Mutating a nanobody against BamD

The target is the outer membrane protein assembly factor BamD from Ichthyocystis: MRRFFLAVASVLALSGCAYLESVDVGPDLPPSSLYRMAQDDLDSGDYASAVRYYEALSNRFPNSTLTRNGEIELAYAYYKSDDPDQALAVCERFLRIYPTDKHADYALYLKALILYERDHYLLYAIAKQSPADRDPRSLQESFLAFKELVTKYPNSVLKRDAEKYMLDIDFLLAKHDLDVAIFYLEHSAYSAALSRFQSVIVNHPNSPLRKNALEKVAYCYNKMGMKQLALDTEKIISSNYPKTHK

The starting nanobody, numbered sequentially rather than by an antibody scheme: QVQLVESGGGLVQAGGSLRLSCAVSGRRFSRLNMGWFRQAPGKEREFVAGIAGFFDPTYVADSAKGRFTISRDNAKNSVYLQMDSLKPEDTALYYCAAADYSGNVNFGNPRDYQYWGQGTQVTVSS

Co-folded model of the target and the binder:
Amino acid sequence: MRRFFLAVASVLALSGCAYLESVDVGPDLPPSSLYRMAQDDLDSGDYASAVRYYEALSNRFPNSTLTRNGEIELAYAYYKSDDPDQALAVCERFLRIYPTDKHADYALYLKALILYERDHYLLYAIAKQSPADRDPRSLQESFLAFKELVTKYPNSVLKRDAEKYMLDIDFLLAKHDLDVAIFYLEHSAYSAALSRFQSVIVNHPNSPLRKNALEKVAYCYNKMGMKQLALDTEKIISSNYPKTHK
Amino acid sequence: QVQLVESGGGLVQAGGSLRLSCAVSGRRFSRLNMGWFRQAPGKEREFVAGIAGFFDPTYVADSAKGRFTISRDNAKNSVYLQMDSLKPEDTALYYCAAADYSGNVNFGNPRDYQYWGQGTQVTVSS
Repeated sequence: MRRFFLAVASVLALSGCAYLESVDVGPDLPPSSLYRMAQDDLDSGDYASAVRYYEALSNRFPNSTLTRNGEIELAYAYYKSDDPDQALAVCERFLRIYPTDKHADYALYLKALILYERDHYLLYAIAKQSPADRDPRSLQESFLAFKELVTKYPNSVLKRDAEKYMLDIDFLLAKHDLDVAIFYLEHSAYSAALSRFQSVIVNHPNSPLRKNALEKVAYCYNKMGMKQLALDTEKIISSNYPKTHK
Repeated sequence: QVQLVESGGGLVQAGGSLRLSCAVSGRRFSRLNMGWFRQAPGKEREFVAGIAGFFDPTYVADSAKGRFTISRDNAKNSVYLQMDSLKPEDTALYYCAAADYSGNVNFGNPRDYQYWGQGTQVTVSS
């Protein structure tokens, strides 16, 4: 009875899977037909179907120039079909195999965007509870991917948008360090707080949060009995952020 | 082949608005980099605004920043240039251009665009 049910279930499952795969793609299509069908589906917004045709092209004809040309389109189709992990895997594979391809800037951009979206949500969702326990690694990796795009492809149409993301990421990373430092302050851990405020000053020198971090460094020095260092820090603040009467 | 047809040009009073359209024929519209250029008599063709394929990042030249907006409608295979607060110096023949997506495309360089429209005249009177 169990062997009969397993055999029937296996036959039904295999038949269902084989039927769906056969109907969706077709086993004997040439690479140009797979590529055209994938692009038609991509252009019409049928991203799940586009993925099937791009994957068939990649699996059946791995050495075709059409497969190479379709890889970034496949990554985009994965991303648009709400599969960012597969989109990222395709981008990373493409960059590893074809690091100088004319679409490498697009692969870097999509990789960086996926990483930005991954940790950006987590930072805002989790930071309320314990900012000291959060590591914004995906945001750091996103920044590096956008930076690589900007430095290697200075004429890319994606450059200005990548630069805007880099500014936003720099602010978020500085804010993360600031929030961690404030958490240490609230627990009277002045030495740990000082270290994190100093990280903002050193690692994010153009951040709008730099002045606030300097003010908190001076505060930490005062609480630690280091009055001369606090005064030296106040001189830096006055020099770098002079008050205006207008 | 990709064919581009501009429309929406005309005569408008200074401070007024126009919306230029570029109808794009052919496959891959959502994947094309699109640009608007203009050329006044006796001047070189200059970049006005661009929109990249896929994620639609946009760029507007400094001379038009804050006044012009580029957008696309993939359902209509069309690119638009919304021109507000028009000035007499905006008077020119406006061209739509398209390029295959590439990391080495310079939006501001006309030689990076493979396809061009015929142009539509915009005249701004005082």

Nothing here was measured: every structure and every outcome is a computed prediction.

What does the nanobody mutant F55N+Y59G+G103A do? In CDR2, F55 lies against target Y76, Y106, Y109 and L110, and Y59 against target R160. In CDR3, the G103 backbone hydrogen-bonds to target K102, D105 and S156.

Prediction: Predicted affinity is lower, so the starting sequence remains the working design. N55 and G59 only graze BamD, and A103 has no stable contact. Lost aromatic packing and lost hydrogen bonds could both contribute.

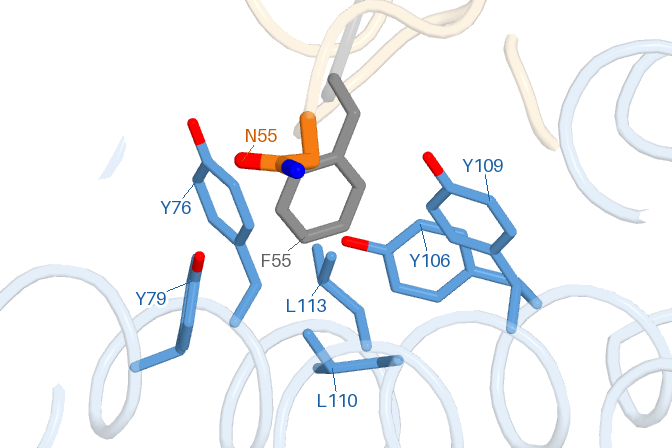
F55N near target Y76, Y106, Y109 and L110, with the old side chain gray, the new one orange and target residues blue. Here and below, any dashes link polar atoms that lie close in one sampled model; some don't hold up in repeat predictions, and the text doesn't count them.

What about F54L+F55L? Both CDR2 phenylalanines rest on target Y76 and Y106, and the F54 backbone hydrogen-bonds to that Y76.

Prediction: The pair is predicted to be beneficial and joins the working design. L54 preserves its predecessor's contacts, L55 trades target Y106 for Y79, and the binder's G53 backbone gains a hydrogen bond to target Y106. Leucines may fit more easily among these tyrosines while keeping the patch hydrophobic.

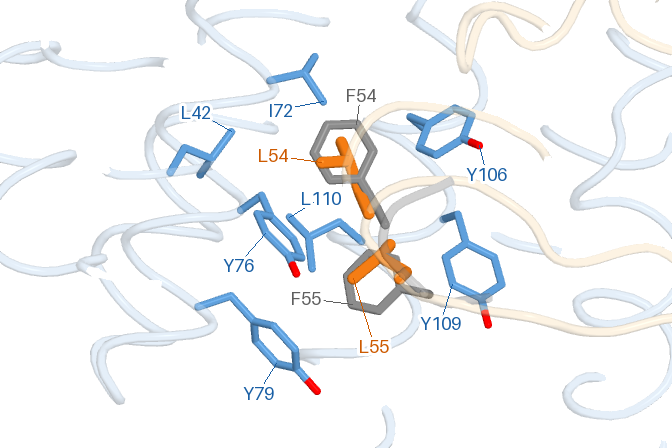
F54L+F55L among target Y76, Y79, Y106 and Y109.

How does Y101R fare, replacing a CDR3 ring that leans on target H103 and Y106?

Prediction: It is predicted to be deleterious and is dropped. Arginine forms a salt bridge with target E73 and hydrogen-bonds to H103, but leaves Y106. The new polar contacts apparently cannot repay the lost aromatic packing.

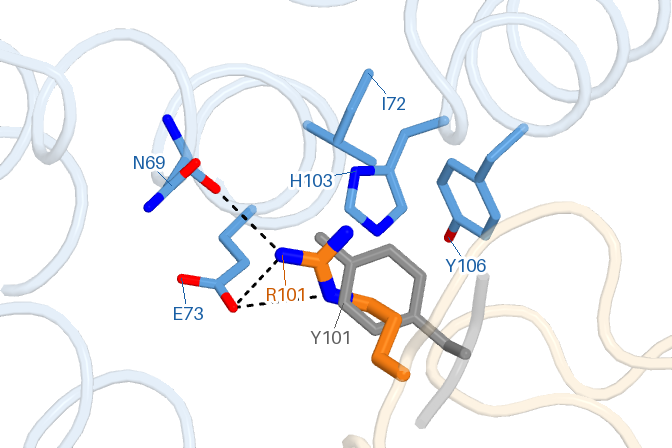
Y101R beside target E73, H103 and Y106.

What follows from R28H+A52Q? R28 in CDR1 brushes target D43, while A52 in CDR2 lightly contacts target Y106, V157 and L158.

Prediction: Predicted affinity is much lower, and neither mutation stays. H28 meets target Q39 and hydrogen-bonds to D43, while Q52 lies against target Y106. These added contacts do not explain the drop.

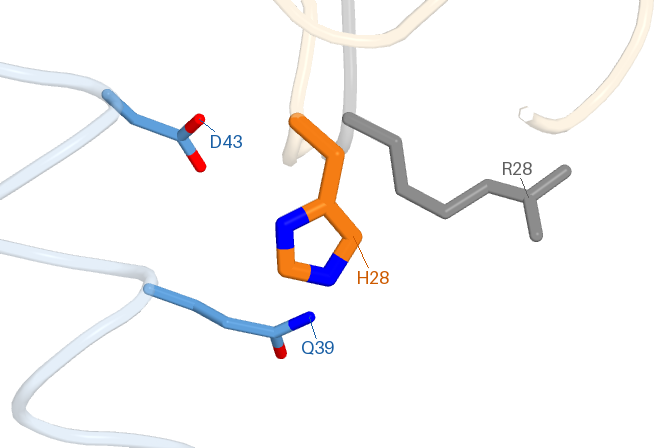
R28H beside target Q39 and D43.

What happens with S30D+R31L+L54G? In CDR1, S30 hydrogen-bonds to target D43, and R31 forms salt bridges with target D43 and E73. L54 sits against target Y76 and Y106.

Prediction: The mutant is predicted to be strongly deleterious and is discarded. It cannot be placed reliably on BamD. Removing a positive charge and adding a negative one near acidic residues may hurt, as may deleting the leucine side chain at 54.

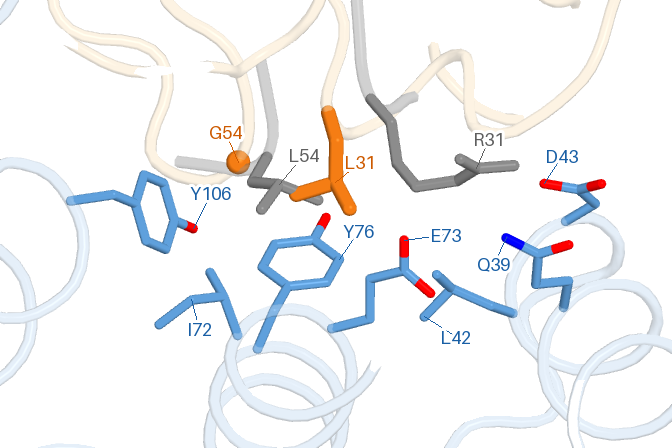
R31L+L54G near target D43, E73, Y76 and Y106.

And N33P+L54G+N106A? N33 in CDR1 hydrogen-bonds to target Y106 and touches V157, L54 contacts target Y76 and Y106, and the binder's N106 in CDR3 skims target N155.

Prediction: Predicted affinity is far lower, with no dependable binding geometry, so the working design stands. Proline lacks asparagine's hydrogen-bonding amide and glycine offers little packing, but their effects cannot be separated here.

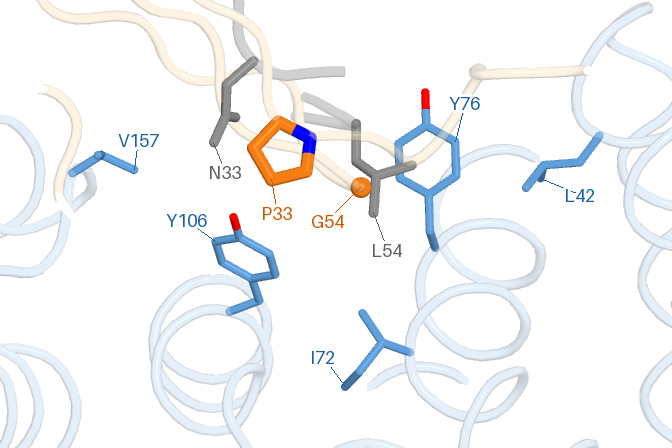
N33P+L54G near target Y76, Y106 and V157.

Where does N33D+L54I+F107I lead? Binder N33 and L54 both contact target Y106, and F107 in CDR3 joins N33 against target V157.

Prediction: This set is predicted to be highly deleterious and is left behind, its placement on BamD uncertain. Even conservative changes in charge or shape may disturb a close fit, though no single mutation can be blamed.

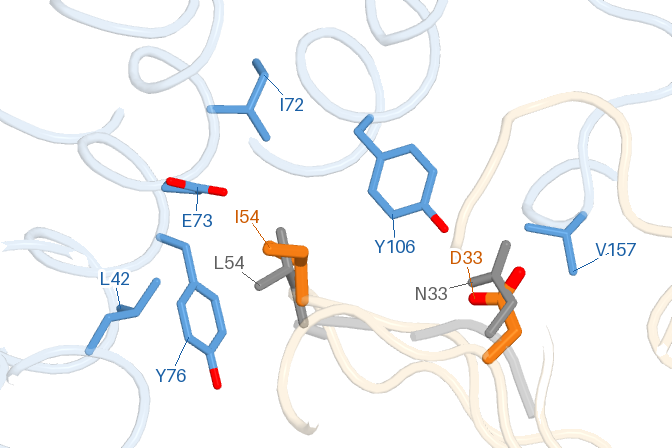
N33D+L54I near target E73, Y76, Y106 and V157.

What does P57V do in CDR2, where proline nestles against target Y109, L158 and D161?

Prediction: Predicted affinity is higher, and V57 is carried forward. Valine touches the same residues, while binder L55 shifts from target Y79 and L110 to L158. Releasing proline's backbone constraint may let the loop settle better.

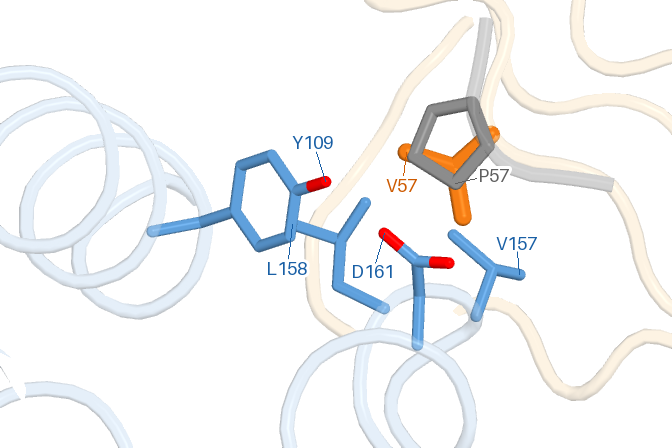
P57V among target Y109, L158 and D161.

Does G103S make a difference? This binder glycine shares a backbone hydrogen bond with target K102.

Prediction: It is predicted to be neutral, so glycine stays. Serine keeps that bond, adds another to the target K102 backbone and touches D105, without evident benefit.

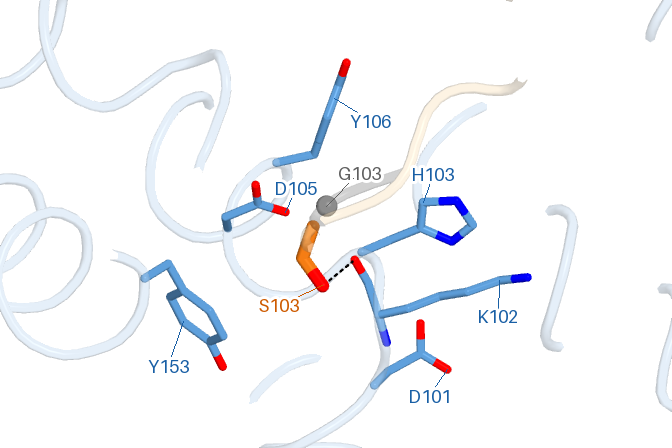
G103S beside target K102 and D105.

What about N33Y alone, replacing the amide that hydrogen-bonds to target Y106?

Prediction: Predicted affinity is much lower, and asparagine is retained. Tyrosine reaches target V157 but gives up the hydrogen bond. Binder L55 also loses target Y76, and binder V105 loses target V157, suggesting that the bulky ring displaces its neighbours.

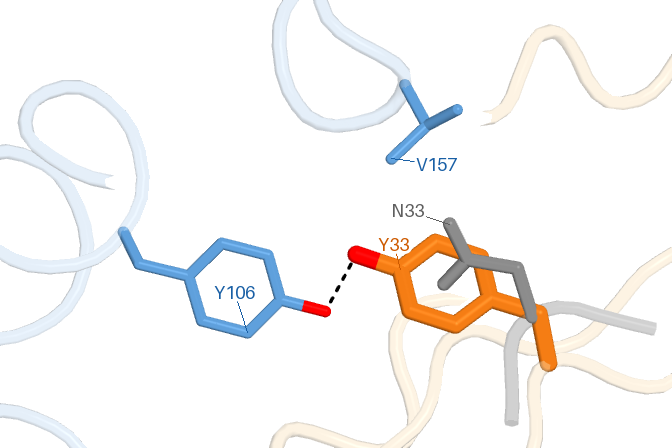
N33Y beside target Y106 and V157.

How does G53T+Y101W+N106K compare? The G53 backbone hydrogen-bonds to target Y106, Y101 engages target E73, H103 and Y106, and binder N106 grazes target N155.

Prediction: Predicted affinity is about the same, and the set is not adopted. T53 has no lasting contact and K106 remains peripheral. W101 holds target H103 and Y106 while exchanging E73 for I72. Another aromatic seems acceptable at 101, although gains and losses may cancel.

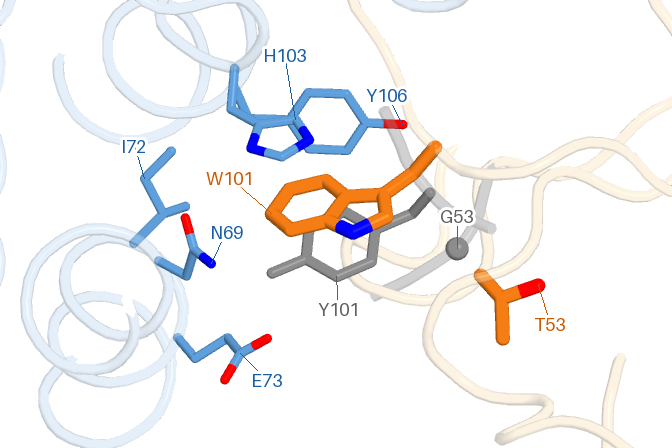
G53T+Y101W near target I72, E73, H103 and Y106.

What comes of R28G+N106S+G108E? Binder R28 and N106 only brush target D43 and N155, respectively, and G108 in CDR3 has no regular partner.

Prediction: The mutant is predicted to be beneficial and becomes the working design. G28 and S106 make only light contact, while E108 forms a salt bridge with target R160. That charge pairing is a plausible contributor, but it is not tested alone.

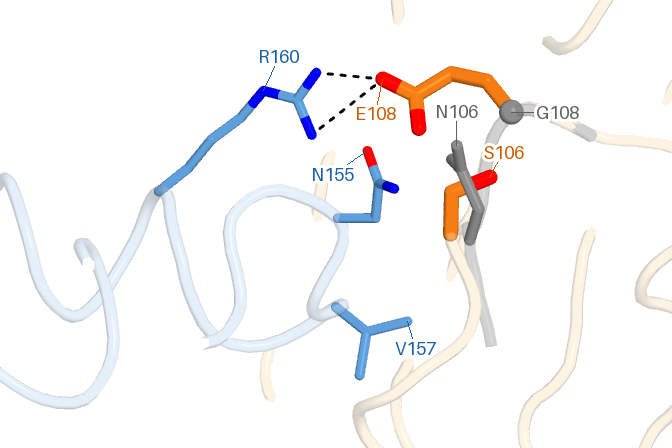
N106S+G108E near target N155, V157 and R160.

What is the effect of V57S+G103L+N104W? V57 rests on target Y109, L158 and D161, the G103 backbone now hydrogen-bonds to target D105, and binder N104 skims target D105 and Y153.

Prediction: Predicted affinity is lower, so nothing is carried forward. S57 hydrogen-bonds to target D161 but leaves Y109 and L158, and binder L103 loses the backbone bond. These losses may outweigh W104's new packing against target Y153.

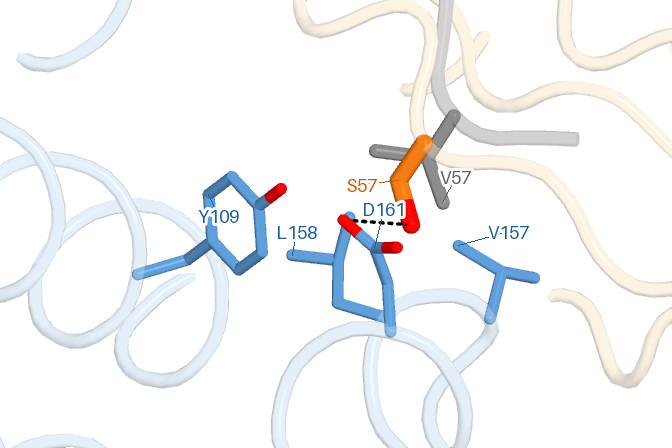
V57S among target Y109, L158 and D161.

How does G103S behave in the current working design, where the glycine's partner is target D105?

Prediction: It is again predicted to be neutral and is not kept. Serine hydrogen-bonds to target K102, A104 and D105 and touches Y153. Such bonds may merely replace those otherwise made with water.

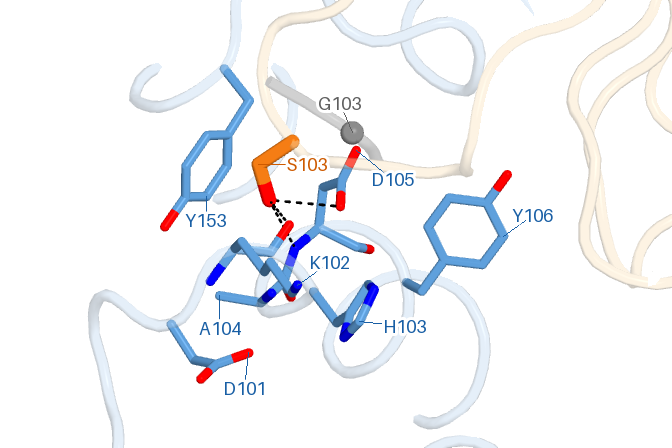
G103S among target K102, A104, D105 and Y153.

What if the mutant is N33V+G103S, changing the residues that hydrogen-bond to target Y106 and D105, respectively?

Prediction: Predicted affinity is essentially unchanged, and the working design stays. S103 bonds to the target K102 backbone, while V33 loses the bond to target Y106 and only grazes V157. That bond thus looks dispensable, pointing to bulk as the trouble with N33Y.

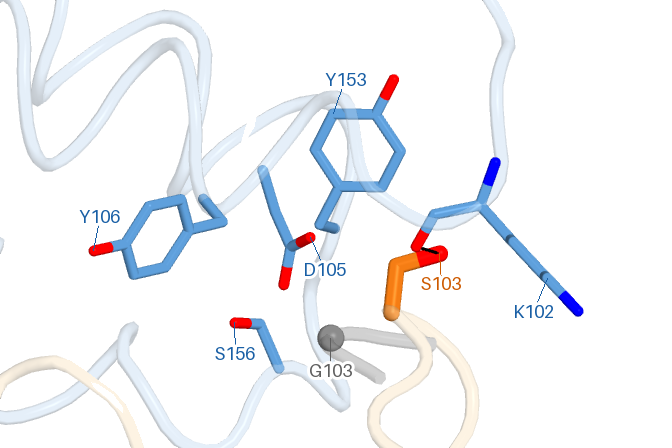
G103S near target K102, D105 and Y153.

And N33V+Y101R? N33 hydrogen-bonds to target Y106, while Y101 hydrogen-bonds to target E73 and lies against H103 and Y106.

Prediction: The pair is predicted to be deleterious and is set aside. V33 brushes target V157, and R101 retains only target H103. Since Y101R lowers predicted affinity alone and N33V is tolerated alongside G103S, arginine is the likelier cause.

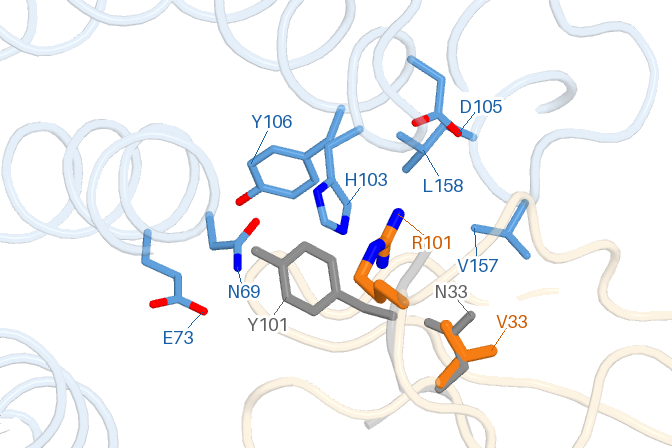
N33V+Y101R near target E73, H103, Y106 and V157.

The best design overall is R28G+F54L+F55L+P57V+N106S+G108E, with much higher predicted affinity than the start: QVQLVESGGGLVQAGGSLRLSCAVSGRGFSRLNMGWFRQAPGKEREFVAGIAGLLDVTYVADSAKGRFTISRDNAKNSVYLQMDSLKPEDTALYYCAAADYSGNVSFENPRDYQYWGQGTQVTVSS

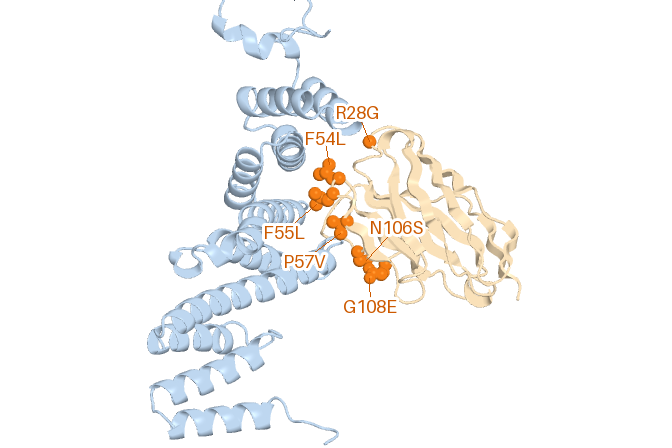
The final complex, with BamD pale blue, the nanobody pale orange and the mutated side chains as orange spheres.

What, then, does BamD want from a binder? The predictions favor aliphatic side chains in CDR2, with leucines at 54 and 55 and valine at 57 covering target Y76, Y106, Y109 and L158. They favor an aromatic at binder 101 against target H103 and Y106, glycine or serine at binder 103, and a compact, uncharged residue such as asparagine or valine at binder 33. The best model also keeps binder F107 on target V157 and matches charges, pairing binder R27, R31 and E108 with target D40, D43 and R160, respectively.

The predictions argue most directly against tyrosine at binder 33 and arginine at 101. Stripping hydrophobic side chains from CDR2 also looks costly, though that evidence comes only from combined mutations. Extra hydrogen bonds alone are no guarantee of higher predicted affinity.